Client: The target is the peroxide stress protein YaaA from Glycomycetaceae.

Target sequence: MLILLPPSEGKAGQGDGPPLDLGRLSSPALNPIRELLVDRLVELCADEDAAAKALKLPATQRHYVQANRALRTAPTLAAWELYNGVLYDRLGLGDLPDGEQVLIASPLWGLLRPSDRVPPYRMPMSAKLPGTETLAKLWRPAVAEVLGARDELIVDLRSGAYAQVWGPKDRGVSVRVFKEDADGKRSVVTHMAKATRGDVARALLAGGARPESAADLGDFLAGQGWKVELSEPATRSKPWLLDILNA

Starting minibinder sequence: MEPLEFEFDEDGDFYEDAEDFFYELMVIYDVDLETFDILAEYFSEFLDAIANGELTEEEINEMEFLLDVLSELLYDGDVEAFEEYLVSLTE

This is the structural model for those sequences.
């Protein structure tokens, strides 16, 4: 089993480790793109107004320009400490025994293990860096190579922006989260979806669950008390769909 | 299944939540990757045009309505109308 997680917007403010060392990051095939993006982001953030526009930073978040400028010199921390949004708050990666079943998607780093050390940063997936393709197009071939080499059941808990980069085929499961009212009407509530993804990931990792198929995953989550619907792949190139229906 | 509706979470960031909803629409309605890339660029330009850090309650309600219209167009399978509507919002 391999669980794919989105990053969180909420991040720790400061690390305590050595400066960034790309050579120590997992998935070294991603390092050429990581180096390019770090260089372009540092260069962009030399101009605070241009950076704030390109990164879609509100006035209250302008301090991230300095954080991005310091990417190569700032103290690092483990990715499991860095991300602190509601998904990660519910998941509690720091007290789980096996982080090797997790990869965290990132607009800047591509994919991270929980133990990978990076500095605090701010870059949305929609950021436009001068002189580059969109982040989705840039990451697509490299991420496909890294994830396409995996043969585990992929449990995809990423948000839709990362599906633009890469999606699992019929051996993977795309987990979707909906609010369902008493009339059966479905809506998307992004904060609740993030919280539910955190709870699902914790249920899988803390219990030592090892689902081998989409059906095993669906049965496990139903047994935990979630209302779920499982749909077969539309084609061989599409994933299973597992819909979680919250009241 | 009815068309999905956007529901803003006041504990969230409206622009981030709107962007996440847009991407979820692309995935849920299985928009092909080339079209997805094009529509994502138009949607990003639309958000850039209206981003000013703070939205009034009226502006939030207008945005929720627009997101629901976009959802209905994809539910109906009318990707061309979706693109045309999205482009018209940037003019």
């Amino acid at each position: 089993m391999l669980i794919l997680l989105p990053p969180s917007e909420g991040k720790a403010g400061q690390g305590d480790g050595p400066p960034l060392d790309l050579g120590r990051l997992s998935s070294p095939a991603l390092n050429p793109i990581r180096e390019l993006l770090v260089d372009r982001l540092v260069e962009l953030c030399a101009d605070e107004d241009a950076a704030a526009k390109a990164l879609k930073l509100p006035a209250t978040q302008r301090h991230y320009v300095q954080a991005n400028r310091a990417l190569r010199t700032a103290p690092t921390l483990a990715a499991w400490e860095l991300y602190n949004g509601v998904l990660y708050d519910r998941l509690g990666l720091g007290d789980l025994p096996d982080g090797e079943q997790v990869l965290i998607a990132s607009p800047l780093w591509g994919l991270l293990r929980p133990s990978d050390r990076v500095p605090p940063y701010r870059m949305p997936m929609s950021a436009k860096l001068p002189g580059t393709e969109t982040l989705a197009k840039l990451w697509r071939p490299a991420v496909a190579e890294v994830l396409g080499a995996r043969d585990e059941l992929i449990v995809d808990l990423r948000s839709g922006a990362y599906a633009q980069v890469w999606g699992p085929k019929d051996r993977g499961v795309s987990v979707r989260v909906f609010k369902e009212d008493a009339d059966g009407k479905r809506s998307v509530v992004t904060h609740m979806a993030k919280a539910t993804r955190g709870d699902v990931a914790r249920a899988l990792l803390a219990g030592g669950a090892r689902p081998e198929s989409a059906a095993d995953l669906g049965d496990f989550l139903a047994g935990q008390g979630w209302k779920v619907e499982l749909s077969e792949p539309a084609t061989r190139s599409k994933p299973w769909l597992l819909d979680i229906l919250n009241a | 299944m009815e068309p999905l509706e956007f529901e803003f979470d006041e504990d969230g960031d409206f622009y981030e939540d709107a962007e996440d909803f847009f991407y979820e629409l692309m995935v849920i309605y299985d928009v092909d990757l080339e079209t997805f890339d094009i529509l994502a660029e138009y949607f990003s330009e639309f958000l850039d045009a209206i981003a000013n850090g703070e939205l009034t309650e009226e502006e939030i309600n207008e945005m929720e309505f627009l997101l629901d219209v976009l959802s209905e167009l994809l539910y109906d399978g009318d990707v061309e109308a979706f693109e045309e509507y999205l482009v018209s919002l940037t003019e």

Consultant: Every structure and binding outcome here is a computed prediction, not a measurement.

Client: The first trial makes Glu19Trp and Glu24Gln in the binder's first helix. What happens?

Consultant: The pair is predicted to diminish binding. Trp19 keeps the hydrogen bond to target Ser126. Gln24 rests against target Val188, giving up glutamate's salt bridge to target Arg197 and hydrogen bond to the target's Gly160 backbone. Losing that charged anchor is a plausible cause, though the edits aren't separated.

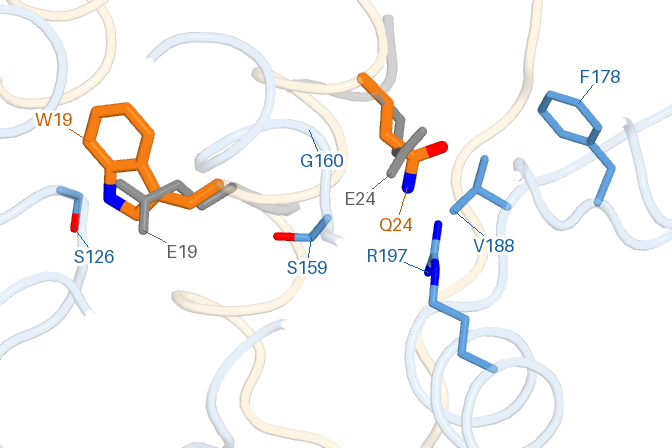
Glu24Gln and Glu19Trp near target Ser126, Gly160, Val188 and Arg197, with old side chains gray, new ones orange and target residues blue. The close-ups each come from a single predicted structure, whose polar contacts are dashed; the text goes by what most predictions agree on, which may be fewer bonds.

Client: What about Asp20Glu, in the same helix?

Consultant: Predicted binding is essentially unchanged. Either acid touches target Thr190 and pairs with target Lys194, so the extra length seems to add little here. The starting design remains the baseline.

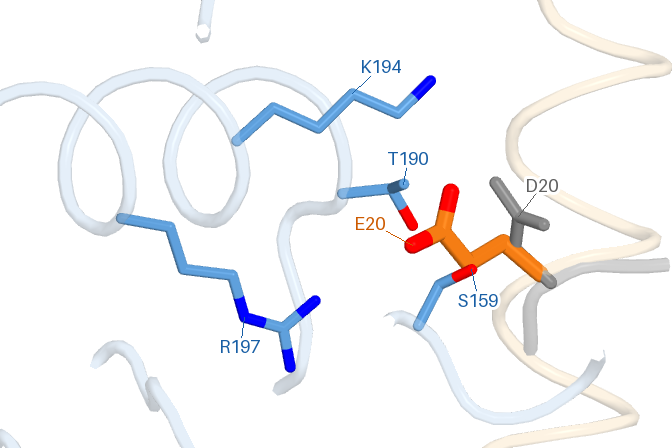
Asp20Glu beside target Ser159, Thr190, Lys194 and Arg197.

Client: And Leu4Tyr, in the loop before the binder's strand?

Consultant: By the model, it is about as likely to bind, and the edit isn't kept. Tyrosine lies against target Phe178 and Arg186 just as leucine does, suggesting that this patch accepts either bulky side chain.

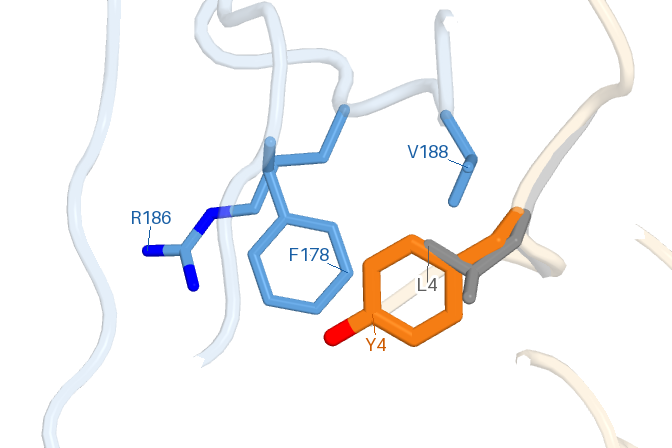
Leu4Tyr with target Phe178, Arg186 and Val188.

Client: What does Phe6Ile do within that strand?

Consultant: It is predicted to diminish binding. Phenylalanine only grazes target Val188, whereas isoleucine meets target Thr190, and binder Glu7 gains backbone hydrogen bonds to both. However, binder Asp20 loses its hold on target Thr190 and Lys194. Closer strand pairing may come at the helix's expense.

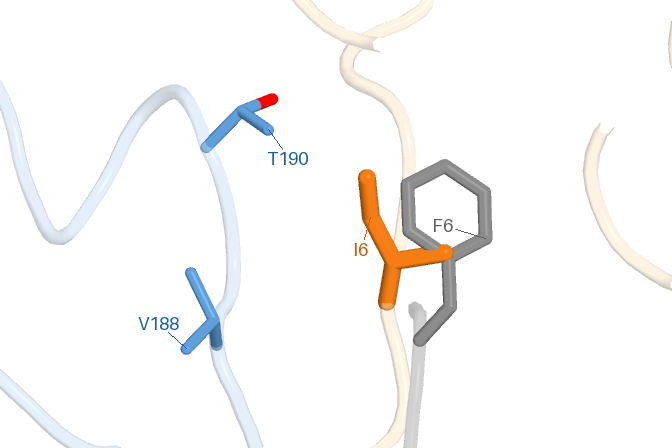
Phe6Ile next to target Val188 and Thr190.

Client: Suppose Pro3Arg in the opening loop comes with Glu24Asp and, in the second helix, Asp37Ser?

Consultant: That design is less likely to bind, by the model. Position 3 just brushes target Arg186 either way. The shorter Asp24 still bonds to target Gly160 but misses Arg197. Ser37 gives up aspartate's contact with target Lys137, salt bridge to Arg140 and hydrogen bond to Gln164. The lost charge pairs probably matter, but their shares are unknown.

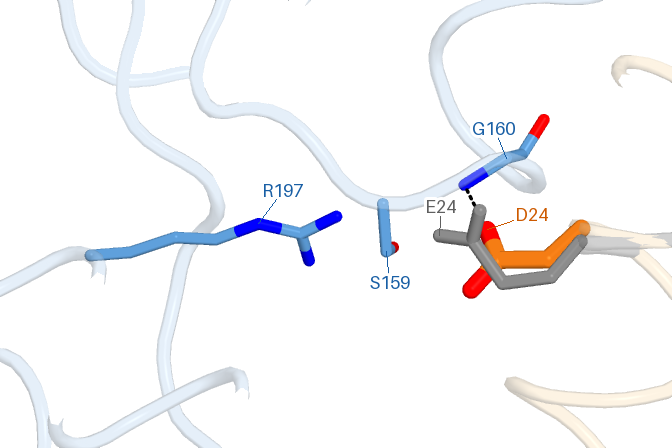
Glu24Asp with target Ser159, Gly160 and Arg197.

Client: How about Ile28Thr in the first helix, with Leu55Phe in a loop?

Consultant: Predicted binding holds about level, and the baseline stays. Threonine loosens isoleucine's contact with target Phe178, while neither residue at 55 engages the target steadily. Binder Tyr15 gains contact with target Lys56, but binder Glu24 and Glu41 lose their salt bridges. The contacts don't explain why this costs so little.

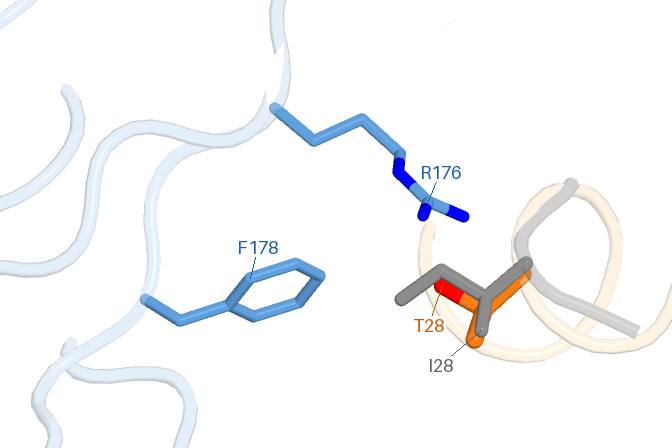
Ile28Thr near target Arg176 and Phe178.

Client: What comes of Pro3Glu, with Val27Tyr in the first helix and Leu33Glu in the second?

Consultant: Together they are predicted to diminish binding sharply. The model cannot place this binder reliably, so there are no new contacts to read. In the baseline, Val27 sits against target Gly160, and Leu33 against target Arg140 and Gln164. Tyrosine might crowd that close approach, or glutamate might spoil the nonpolar packing, but no edit can be singled out.

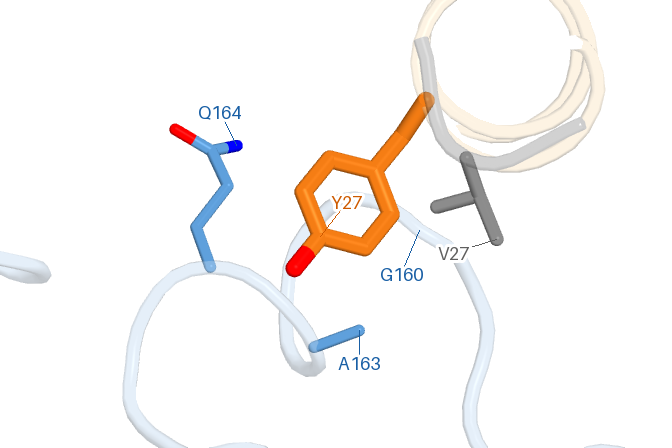
Val27Tyr with target Gly160, Ala163 and Gln164.

Client: And Glu5Thr, in the strand?

Consultant: This edit is predicted to boost binding, and it enters the baseline. Threonine keeps the backbone hydrogen bond to target Val188 but drops the salt bridge to target Lys185, which binder Glu2 now touches. Beta-branched residues suit strands, so threonine may steady the backbone pairing enough to outweigh the lost charge.

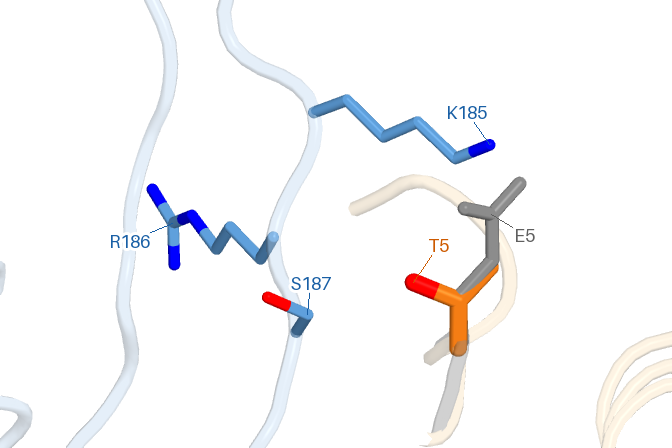
Glu5Thr alongside target Lys185, Arg186 and Ser187.

Client: What about Glu24Trp with Phe36Gln, in the first and second helices?

Consultant: The model rates that less likely to bind than the new baseline. Tryptophan spreads over target Ser159, Gly160 and Arg176, but forfeits glutamate's hydrogen bond and salt bridge. Gln36 hardly reaches target Gln164, where phenylalanine rests, and binder Asp20 loses its pairing with target Lys194. Added bulk apparently fails to cover these losses.

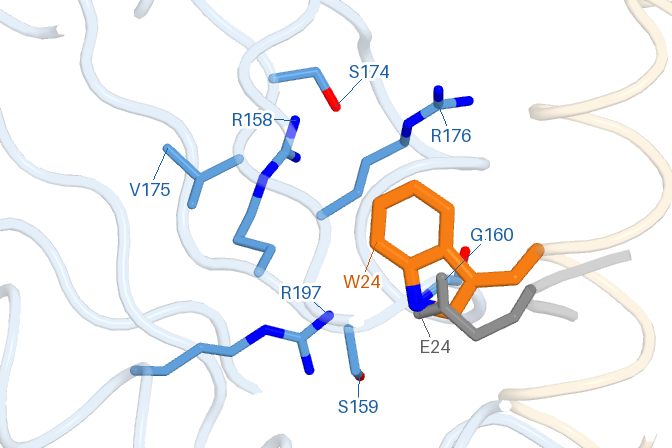
Glu24Trp among target Ser159, Gly160, Arg176 and Arg197.

Client: Asp20Glu appears again, with Asn61Glu in the third helix and Phe82Ala in the fourth. How does that fare?

Consultant: The combination is more likely to bind, by the model, and all three edits carry forward. Glu20 retains target Thr190 and Lys194 and now also reaches Ser159. Positions 61 and 82 make no lasting target contact before or after. Since Asp20Glu alone is neutral in the starting design, the gain may depend on its companions or on binder Thr5.

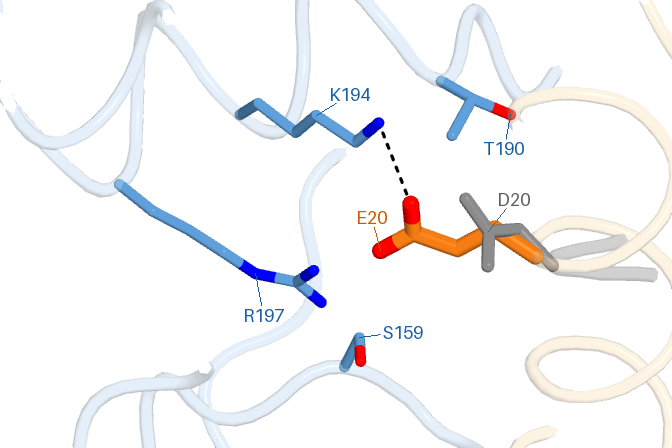
Asp20Glu with target Ser159, Thr190, Lys194 and Arg197.

Client: What happens with Asp11Thr, in the loop after the strand?

Consultant: It is predicted to diminish binding. Aspartate lies against target His191, while threonine only skims it. The branched, neutral side chain may fit beside the histidine less well.

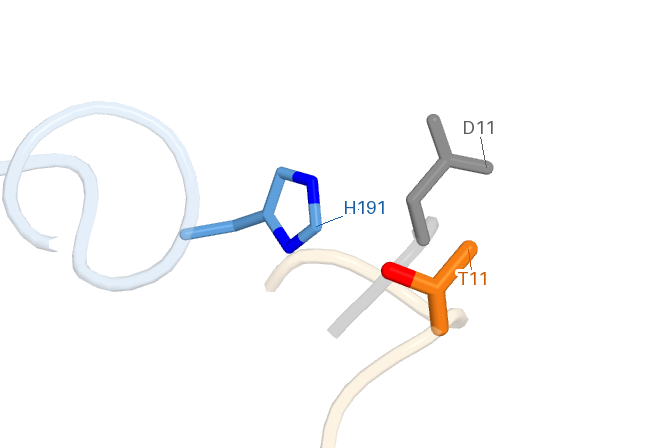
Asp11Thr beside target His191.

Client: And Asp11Gln together with Phe36Asn?

Consultant: By the model, this pair is less likely to bind. Gln11 preserves the contact with target His191, but Asn36 leaves target Gln164. Nearby, binder Leu33 and Asp37 both lose target Arg140. The aromatic ring may help seat the second helix, although removing the charge at 11 could also contribute.

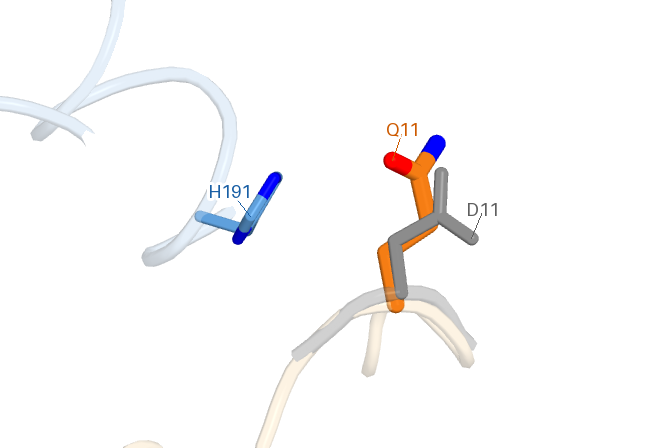
Asp11Gln beside target His191.

Client: How does Glu7Gln, in the strand, turn out?

Consultant: The swap is predicted to diminish binding. Glu7 forms a salt bridge with target Lys179, a hydrogen bond with Ser187 and a backbone bond with Val188. Glutamine keeps only the contact with target Val189. The two side chains are nearly the same size, which points to the charge as what secures this stretch.

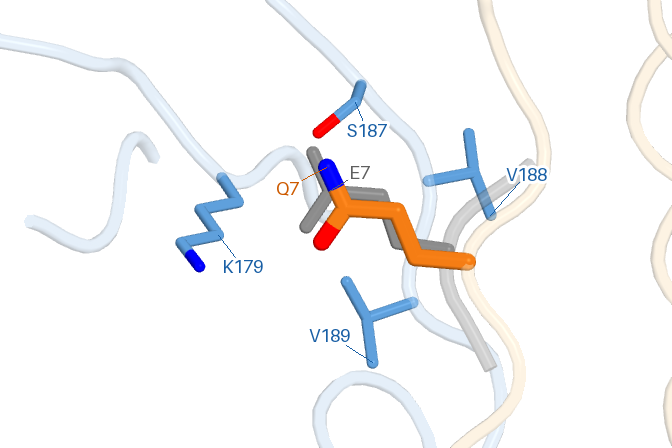
Glu7Gln with target Lys179, Ser187, Val188 and Val189.

Client: What about Glu20Asp and Val27Asp, plus Met63Phe in the third helix?

Consultant: That set is less likely to bind, according to the model. Asp20 keeps target Thr190 and Lys194 but loses Ser159. Asp27 still meets target Gly160, placing a charge where valine offers a nonpolar surface, which may carry a cost in shedding water. Position 63 stays out of steady contact. The individual effects remain unresolved.

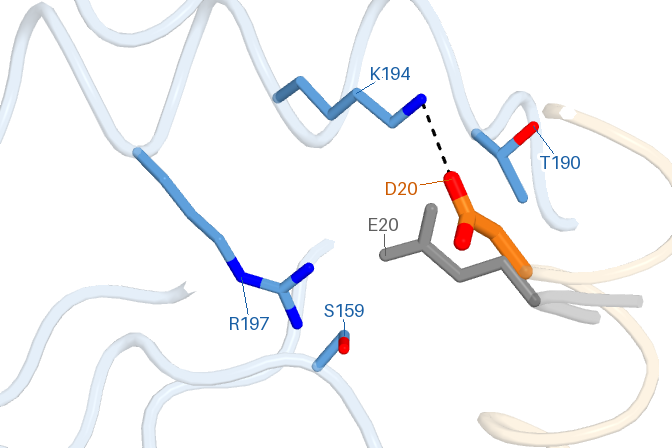
Glu20Asp near target Ser159, Thr190, Lys194 and Arg197.

Client: And Ala40Ile, in the second helix?

Consultant: This is predicted to diminish binding. Alanine lightly touches target Gln164, and isoleucine finds no stable partner. Binder Asp37 also loses its hydrogen bond to that glutamine, while binder Ser44 and Asp48 lose their bonds to target Lys56. The larger side chain probably shifts the helix.

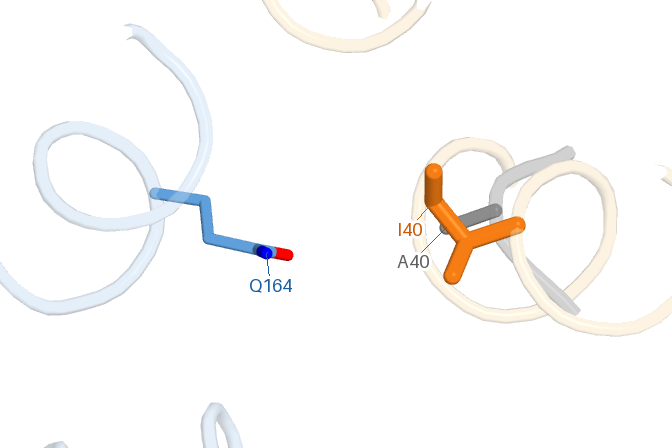
Ala40Ile next to target Gln164.

Client: What do Tyr15Met in the first helix and Glu54Asp in a loop do?

Consultant: They are predicted to boost binding, and both are kept. Methionine drops tyrosine's faint contact with target Lys56, while Asp54 comes just within reach of target Ala59, where glutamate has no steady contact. Such marginal changes don't explain the gain or show which edit supplies it.

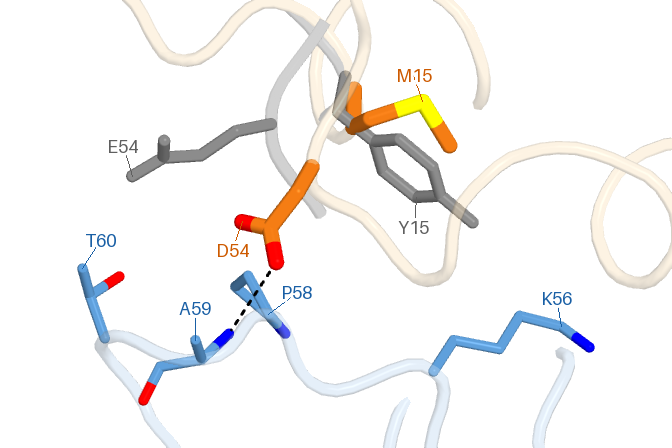
Glu54Asp and Tyr15Met with target Lys56, Pro58, Ala59 and Thr60.

Client: Which design is best overall?

Consultant: The one carrying Glu5Thr, Tyr15Met, Asp20Glu, Glu54Asp, Asn61Glu and Phe82Ala. By the model, it is far more likely to bind than the start, and its interface is confidently predicted.

Final sequence: MEPLTFEFDEDGDFMEDAEEFFYELMVIYDVDLETFDILAEYFSEFLDAIANGDLTEEEIEEMEFLLDVLSELLYDGDVEAAEEYLVSLTE

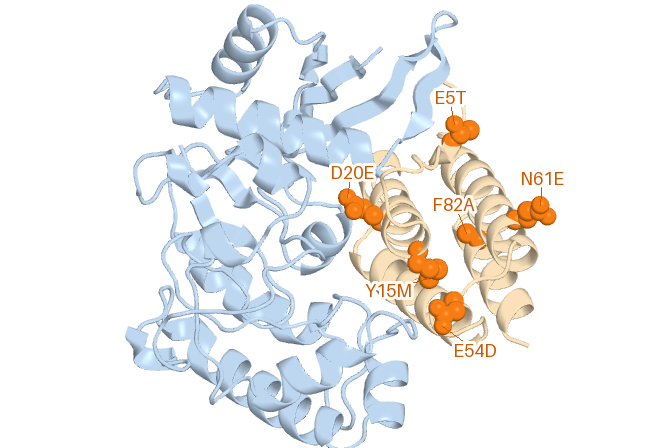
The whole final complex, with the target pale blue, the binder pale orange and side chains that differ from the start as orange spheres.

Client: So what does this target want from a binder?

Consultant: The predictions favor an acidic face matched to the target's lysines and arginines, beside a strand that pairs with the backbone of target Val188. On that binder strand, they prefer threonine at 5, phenylalanine at 6 and glutamate at 7 for target Lys179. In the next loop, Asp11 suits target His191.

In the binder's first helix, Glu16, Asp17 and Glu20 gather around target Lys194, while binder Glu20 and Glu24 pair with target Arg197. In the second, Asp37 pairs with target Arg140, Glu41 with target Lys137, and Asp48 with target Lys56 and Lys128. Several of these acids are supported by modelled contacts alone.

Between the charges, the predictions favor fitted nonpolar side chains: leucine or the largely nonpolar tyrosine at 4 against target Phe178, compact Val27 against target Gly160, and Leu33, Phe36 and a small Ala40 around target Gln164. They argue against neutralizing binder positions 7 or 11 and against isoleucine's bulk at 40. With less certainty, because those edits come in combinations, they also discourage replacing binder Glu24 or Asp37, putting bulk or charge at 27, and making 33 or 36 polar.